The starting design is a 121-residue nanobody against an archaeal DUF86 domain-containing protein. All structures here are predicted, and every change in binding is a computer model's assessment of them, with nothing measured.

Target sequence: MSKRTPELFVQDMLEAIEKIERYTSSIEDLEDFMREDMVVDAVLRNLEIIGEAAKNIPEDLRSKYGEIPWKRVVGLRNVVIHGYFAVDLEVVWVIVKRQLPELKEVLLKMMEELERSENK

Starting nanobody: QVQLVETGGGLVQPGGSLRLSCTASGYTSDDYIDNWVRQAPGKGLEWLSGINADGSTTYYVDSVKGRFTISRDNAKNTLYLQMNSLQPDDTAVYFCARLEIGFPLDILLYWGQGTQVTVSS

Computed backbone of the complex, before any changes:
Amino acid sequence: MSKRTPELFVQDMLEAIEKIERYTSSIEDLEDFMREDMVVDAVLRNLEIIGEAAKNIPEDLRSKYGEIPWKRVVGLRNVVIHGYFAVDLEVVWVIVKRQLPELKEVLLKMMEELERSENK
Amino acid sequence: QVQLVETGGGLVQPGGSLRLSCTASGYTSDDYIDNWVRQAPGKGLEWLSGINADGSTTYYVDSVKGRFTISRDNAKNTLYLQMNSLQPDDTAVYFCARLEIGFPLDILLYWGQGTQVTVSS
């Protein structure tokens, strides 16, 4: 019996984003990020968590939030780094610094709406 | 869609200099990072340098700092790599690559065809 509480999966995504923000908070640029092997591994793990949590959100609910690119978000569970080539790490860095903040903002709105719907 | 074409490769003696160019054509967003990457014979891809779209921020791998300079001329849609103090182990095919940053999680990577640089006596 799978879980039927989509708020828990949205919260998992938000928590993973917040972990990534903490892990990278002292890293100023791509060059520093590429040197931090342990941070890179932790970021990649949390991107996988975001994608897996997004997969568990029911499709009928995901379709109501079309501003979220669900297929690409679910794809984060399969981020593949080919020997940590710098171009791959540049993609990860852009996701972290440019795109996760936008995703977080939309997820916070989604969580707020789900909580209102549950209280009806 | 962006097309990238490298030029400026060739044969150069050790200690010499060469300037690579990469001309972009087609539609692109204003949000991208351009890169130089090389592949030595029998080796994997090695990222060398990156520059943001307005040219205000540059990045280098440690092994080329001080020898290579990335730059761009946006009036010509052209990316450059000035390579100085070239040594035989700089011999490789050099590629330009554009990381185009789109709508959330819409990241596109475009590659040029590559230009050969050979450093030998």

Residues are numbered sequentially along each chain, without an antibody numbering scheme. The binder sits on a mostly helical surface, with its CDR3 loop against target Pro69, Arg72, Val73, Val87, Glu90, Val91, Val94 and Gln99. Its CDR1 meets target Glu90 and Arg98, while CDR2 and the framework cover a patch around target Glu31, Met34 and Ala86. Each candidate makes one substitution in the running best, which at first is this design.

Is I33P a good idea or a bad idea for binding?

A bad idea, by the prediction: binding drops sharply. Binder Ile33, in CDR1, rests against target Glu90, and with proline there the nanobody cannot be placed reliably on the target. Proline restricts the backbone and removes its amide hydrogen, so it may distort the loop as well as give up that packing.

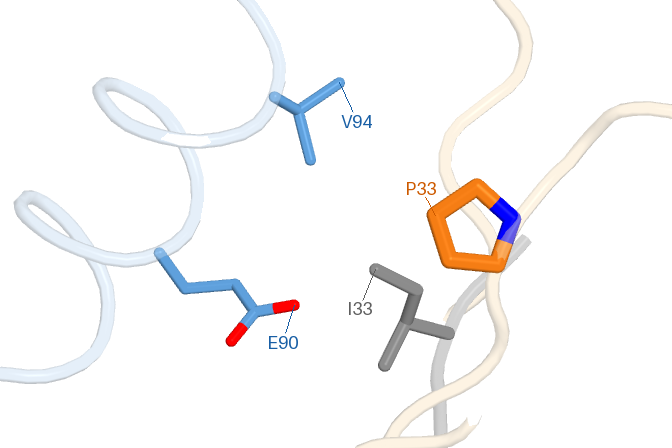
I33P beside target Glu90 and Val94, with the old side chain in gray, the new one in orange and target residues in blue. Dashes in these pictures mark polar contacts in a single prediction; the text counts only contacts that most of the models share.

Rank L108R against the running best: which binds more strongly?

The candidate is predicted to be stronger, and L108R is carried forward. Binder Leu108, in CDR3, has no consistent contact with the target. The new arginine lies near target Arg72, where like charges should repel, so the contacts do not explain the gain.

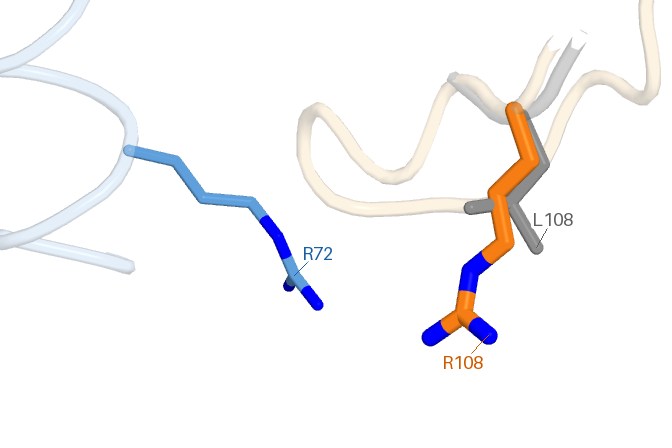
L108R shown with target Arg72.

Suppose I am thinking of ordering I33V. Does it bind better or worse than the running best?

Far worse in the model, so binder Ile33 stays. Valine keeps isoleucine's branched, nonpolar character and is just one carbon smaller, yet no dependable bound arrangement emerges. Taken with the proline result, this suggests that the full isoleucine side chain matters, either against target Glu90 or in supporting the binder's own loops.

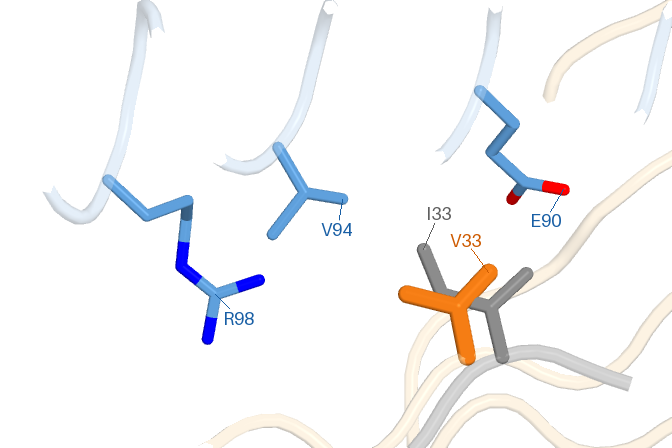
I33V shown with target Glu90, Val94 and Arg98.

Does L105Q outperform the running best at binding?

No, it is predicted to underperform by a wide margin. Binder Leu105, in CDR3, nestles among target Arg72, Val73, Ile95 and Gln99, with backbone hydrogen bonds to Arg72 and Gln99. The glutamine candidate has no convincing placement. A polar amide is probably a poor match for a site lined by valine, isoleucine and the carbon stems of longer side chains.

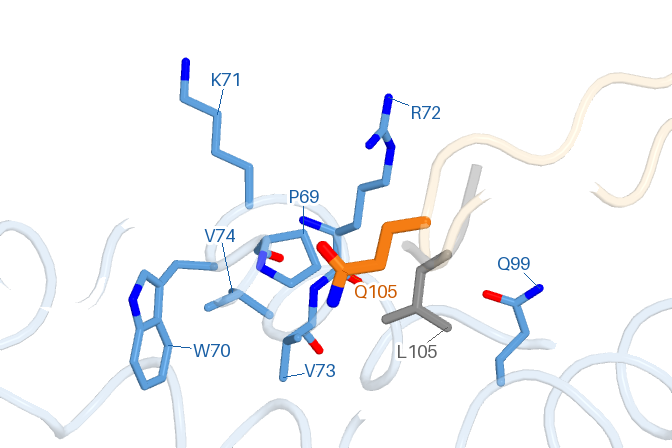
L105Q laid onto the earlier design's pose, with target residues including Arg72, Val73 and Gln99.

What is the verdict on L105I: tighter, looser or the same?

Looser, as computed, and leucine is retained. Binder Ile105 still touches target Arg72 and Gln99 and picks up Leu76, but it loses Val73, Ile95 and the backbone hydrogen bonds. Isoleucine is as large and as greasy as leucine but branches nearer the backbone, so shape appears to count here too.

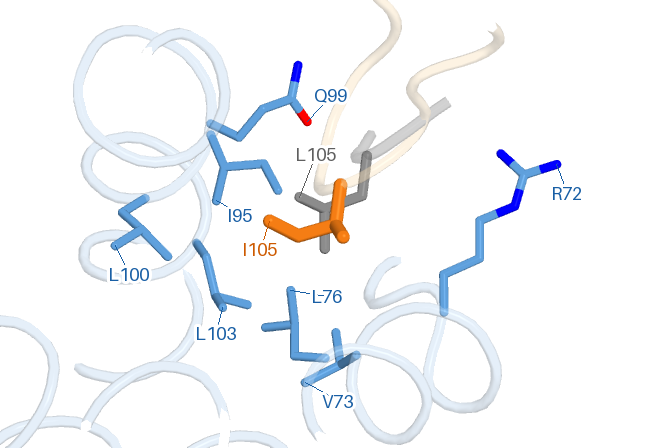
L105I among target residues including Arg72, Val73, Leu76, Ile95 and Gln99.

How about L109I, a good or a bad idea for binding?

Neither, really: predicted binding holds about steady, and the running best is unchanged. Binder Leu109, in CDR3, leans on target Val87, whereas isoleucine only grazes Val87 and Val91. Binder Trp47 also loses touch with target Val87. Close packing at this spot seems to be something the interface can spare.

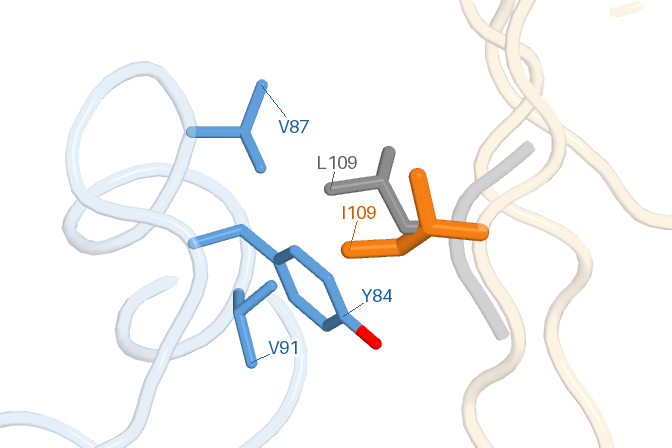
L109I shown with target Tyr84, Val87 and Val91.

Which binds the target more strongly, I107F or the running best?

The candidate is modelled as much stronger, so I107F joins L108R in the running best. Binder Ile107, in CDR3, contacts target Ile95 and Gln99, while phenylalanine spreads across target Val79, Val91, Val94 and Ile95. The broad ring probably fills a hydrophobic hollow that isoleucine leaves partly empty.

Contacts shift elsewhere too. Binder framework residues Val37 and Leu45 now meet target Tyr84, and binder Trp47 gains a backbone hydrogen bond with it. Trp47 meanwhile leaves target Leu30 and Val87, and binder Ile101 leaves target Arg98.

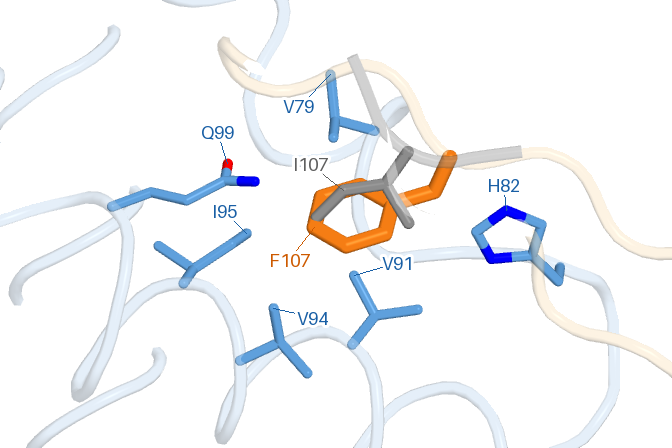
I107F among target residues including Val79, Val91, Val94 and Ile95.

If I order L109K, should I expect better or worse binding?

Worse: predicted binding drops, and the substitution is set aside. Binder Leu109 now lies against target His82 and Val87. Lysine keeps Val87 and forms a salt bridge with target Asp88, but loses His82. The binder also gives up its new contacts with target Tyr84 while gaining others at Phe85, Arg98 and Gln99. The salt bridge may not repay the cost of drawing a charged group partly out of water.

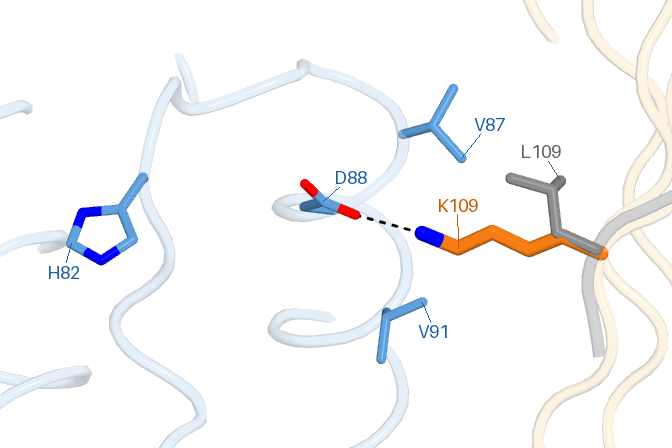
L109K shown with target His82, Val87, Asp88 and Val91.

Does P104L beat the running best?

No, the two are predicted to perform alike, so proline stays. Binder Pro104, in CDR3, sits against target Pro69. Leucine keeps that contact, reaches target Glu102 and adds backbone hydrogen bonds with Arg72 and Glu102. Elsewhere the binder gains contacts at target Leu30 and Gln99 and loses some at Tyr84. The additions may be offset by the loss of proline's rigidity.

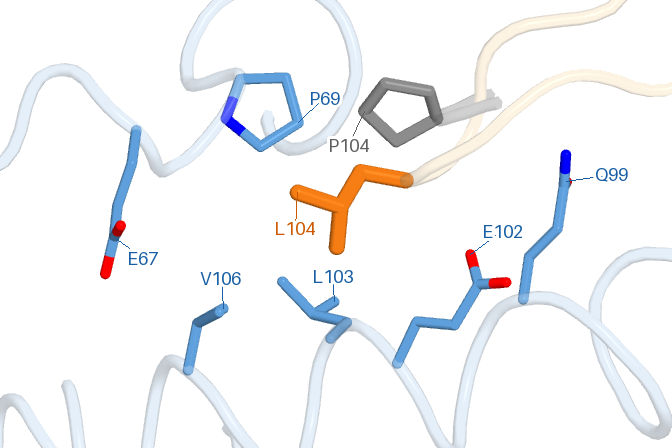
P104L near target residues including Pro69, Gln99 and Glu102.

Is binding tighter, looser or the same with N35S?

Much looser, according to the model. Binder Asn35, in CDR1, hydrogen-bonds to target Glu90, and so does serine. However, binder Leu99 no longer rests on that glutamate, and some contacts with target Tyr84 go. Perhaps the shorter serine can keep its bond only by shifting the surrounding packing, so the same bond need not mean the same fit.

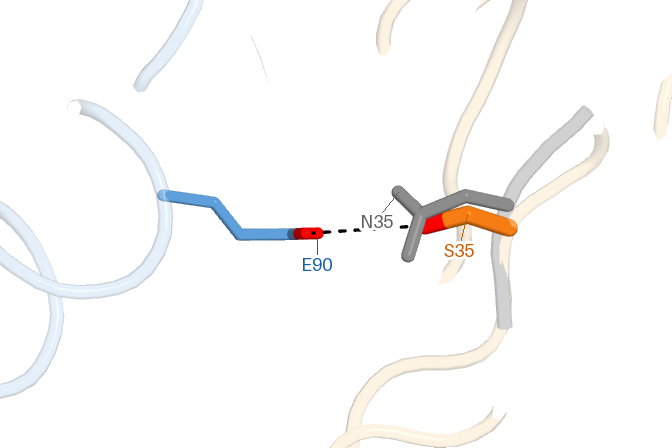
N35S shown with target Glu90.

Would I101Q be a good or a bad idea for binding?

A bad idea, with a large fall in predicted affinity. Binder Ile101, in CDR3, lies against target Val94, and glutamine does too. Valine offers an amide no hydrogen-bonding partner, which could make this a poorer contact. Some contacts with target Tyr84 are lost as well, but P104L loses the same ones with no clear penalty.

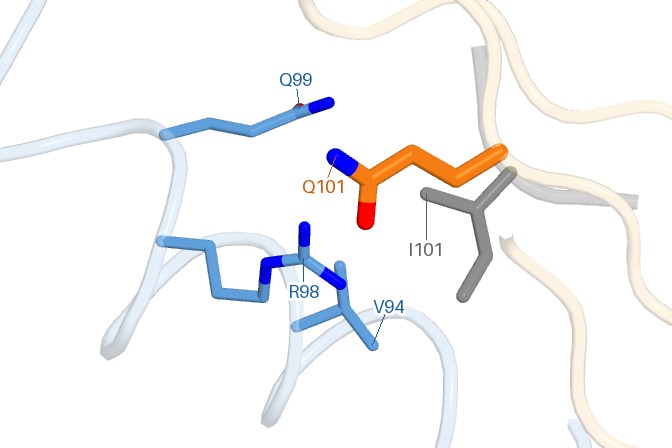
I101Q shown with target Val94, Arg98 and Gln99.

Set L105T beside the running best: which is the stronger binder?

The running best, by a large predicted margin. Binder Leu105 is by now surrounded by target Pro69, Arg72, Val73, Leu76 and Ile95, with a backbone hydrogen bond to Gln99. With threonine, the model settles on no trustworthy complex. Threonine is shorter, partly polar and branched near the backbone, so it plausibly combines the drawbacks of glutamine and isoleucine here.

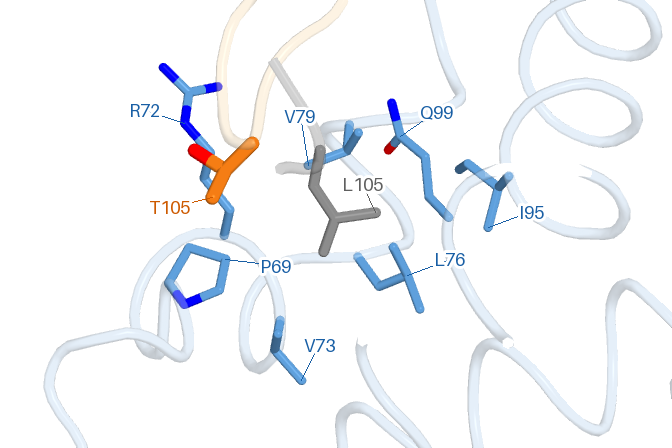
L105T laid onto the earlier design's pose, with target residues including Pro69, Arg72, Val73, Leu76 and Ile95.

I am weighing an order for F103H. Does it bind better or worse?

Worse, the model predicts, so it is not kept. Binder Phe103, in CDR3, lies across target Gln99 and Glu102, while histidine only brushes Gln99. Some framework contacts with target Tyr84 also disappear. The smaller, more polar ring seems to surrender packing without forming a bond of its own in return.

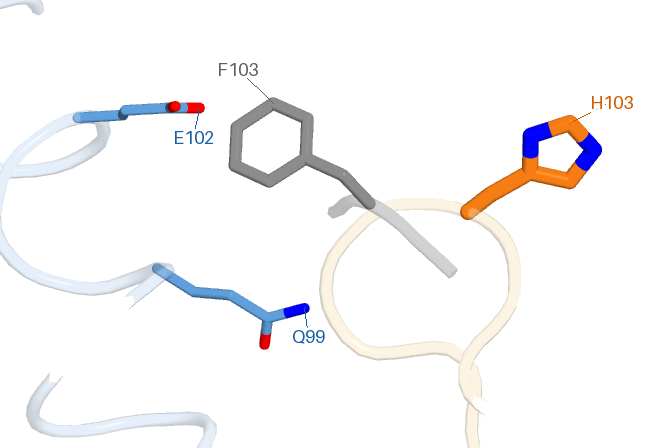
F103H shown with target Gln99 and Glu102.

Can I101L outperform the running best?

No, its computed binding is far weaker. Leucine touches target Val94 just as binder Ile101 does, although binder Trp47 parts from target Tyr84 and binder Phe103 from target Gln99. Since both leucine and glutamine fare badly, polarity alone cannot explain this position. Both lack isoleucine's branch next to the backbone, which may help hold CDR3 in shape.

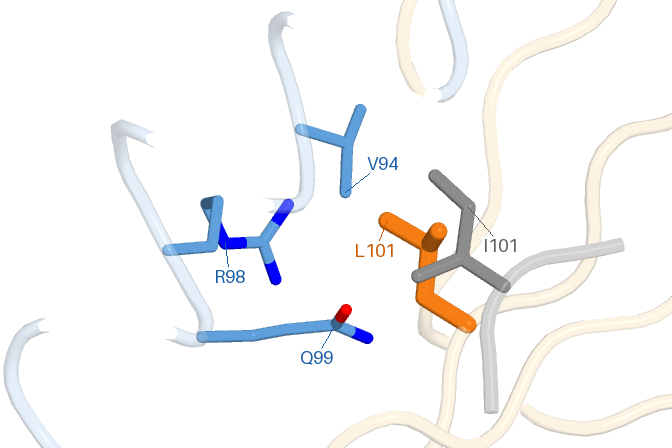
I101L shown with target Val94, Arg98 and Gln99.

And the verdict on F103G: tighter, looser or the same?

Tighter, by prediction, and F103G is carried forward with I107F and L108R. The packing of binder Phe103 against target Gln99 and Glu102 gives way to a backbone hydrogen bond with Gln99. Glycine allows backbone angles that other residues resist, so it may let the loop approach in a way histidine does not. Framework contacts with target Tyr84 are lost here too, which suggests they are dispensable.

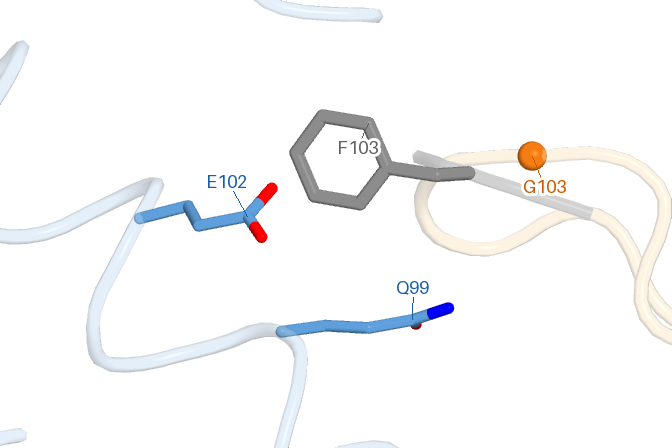
F103G shown with target Gln99 and Glu102.

Is F107I a good idea or a bad one for binding?

A bad one: modelled binding falls steeply, and phenylalanine stays. Binder Phe107 covers target Val91, Val94 and Ile95, whereas the restored isoleucine reaches only Ile95. This mirrors I107F and supports the inference that the ring's coverage of this nonpolar patch matters, with either phenylalanine or glycine at binder position 103.

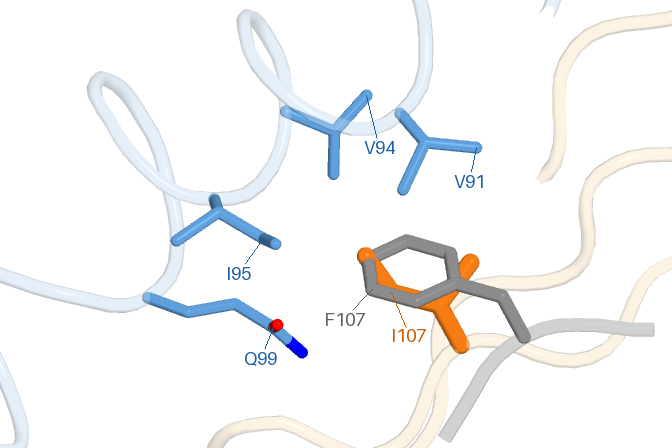
F107I shown with target Val91, Val94, Ile95 and Gln99.

Which design comes out best overall?

The one carrying F103G, I107F and L108R. It is predicted to bind far better than the starting design, and its interface is modelled with confidence.

Final nanobody: QVQLVETGGGLVQPGGSLRLSCTASGYTSDDYIDNWVRQAPGKGLEWLSGINADGSTTYYVDSVKGRFTISRDNAKNTLYLQMNSLQPDDTAVYFCARLEIGGPLDFRLYWGQGTQVTVSS

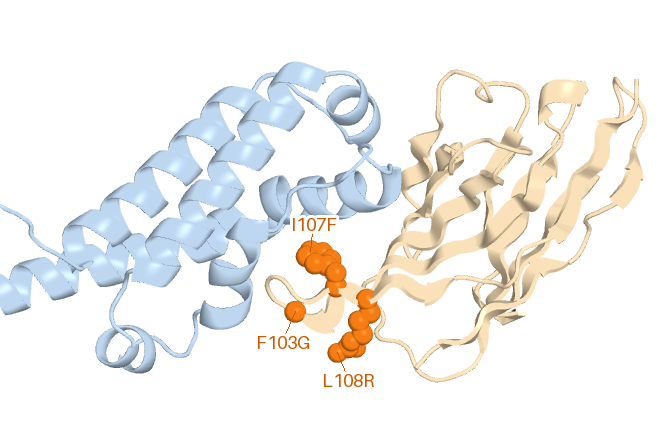
The whole final complex, with the target in pale blue, the binder in pale orange and side chains that differ from the start as orange spheres.

So what does this target want from a binder?

The predictions favor closely fitted hydrophobic side chains in CDR3: an aromatic ring at binder position 107 over target Val91, Val94 and Ile95, leucine at 105 among target Arg72, Val73, Leu76 and Ile95, and isoleucine at 101 against target Val94. Around target Glu90, they favor binder Ile33 for packing and Asn35 for hydrogen bonding. They also prefer binder Gly103, with its backbone bond to target Gln99, and Arg108, for reasons that remain unclear. Salt bridges join binder Asp31, Asp62, Lys65 and Asp106 to target Arg98, Arg35, Glu31 and Arg72 respectively, though no candidate tests them.

The binder tolerates leucine at 104 and isoleucine at 109. The predictions argue against polar side chains at 101 and 105, histidine at 103, lysine at 109, proline or valine at 33, and serine at 35. They also caution against treating leucine and isoleucine as interchangeable, since at both 101 and 105 that swap weakens predicted binding.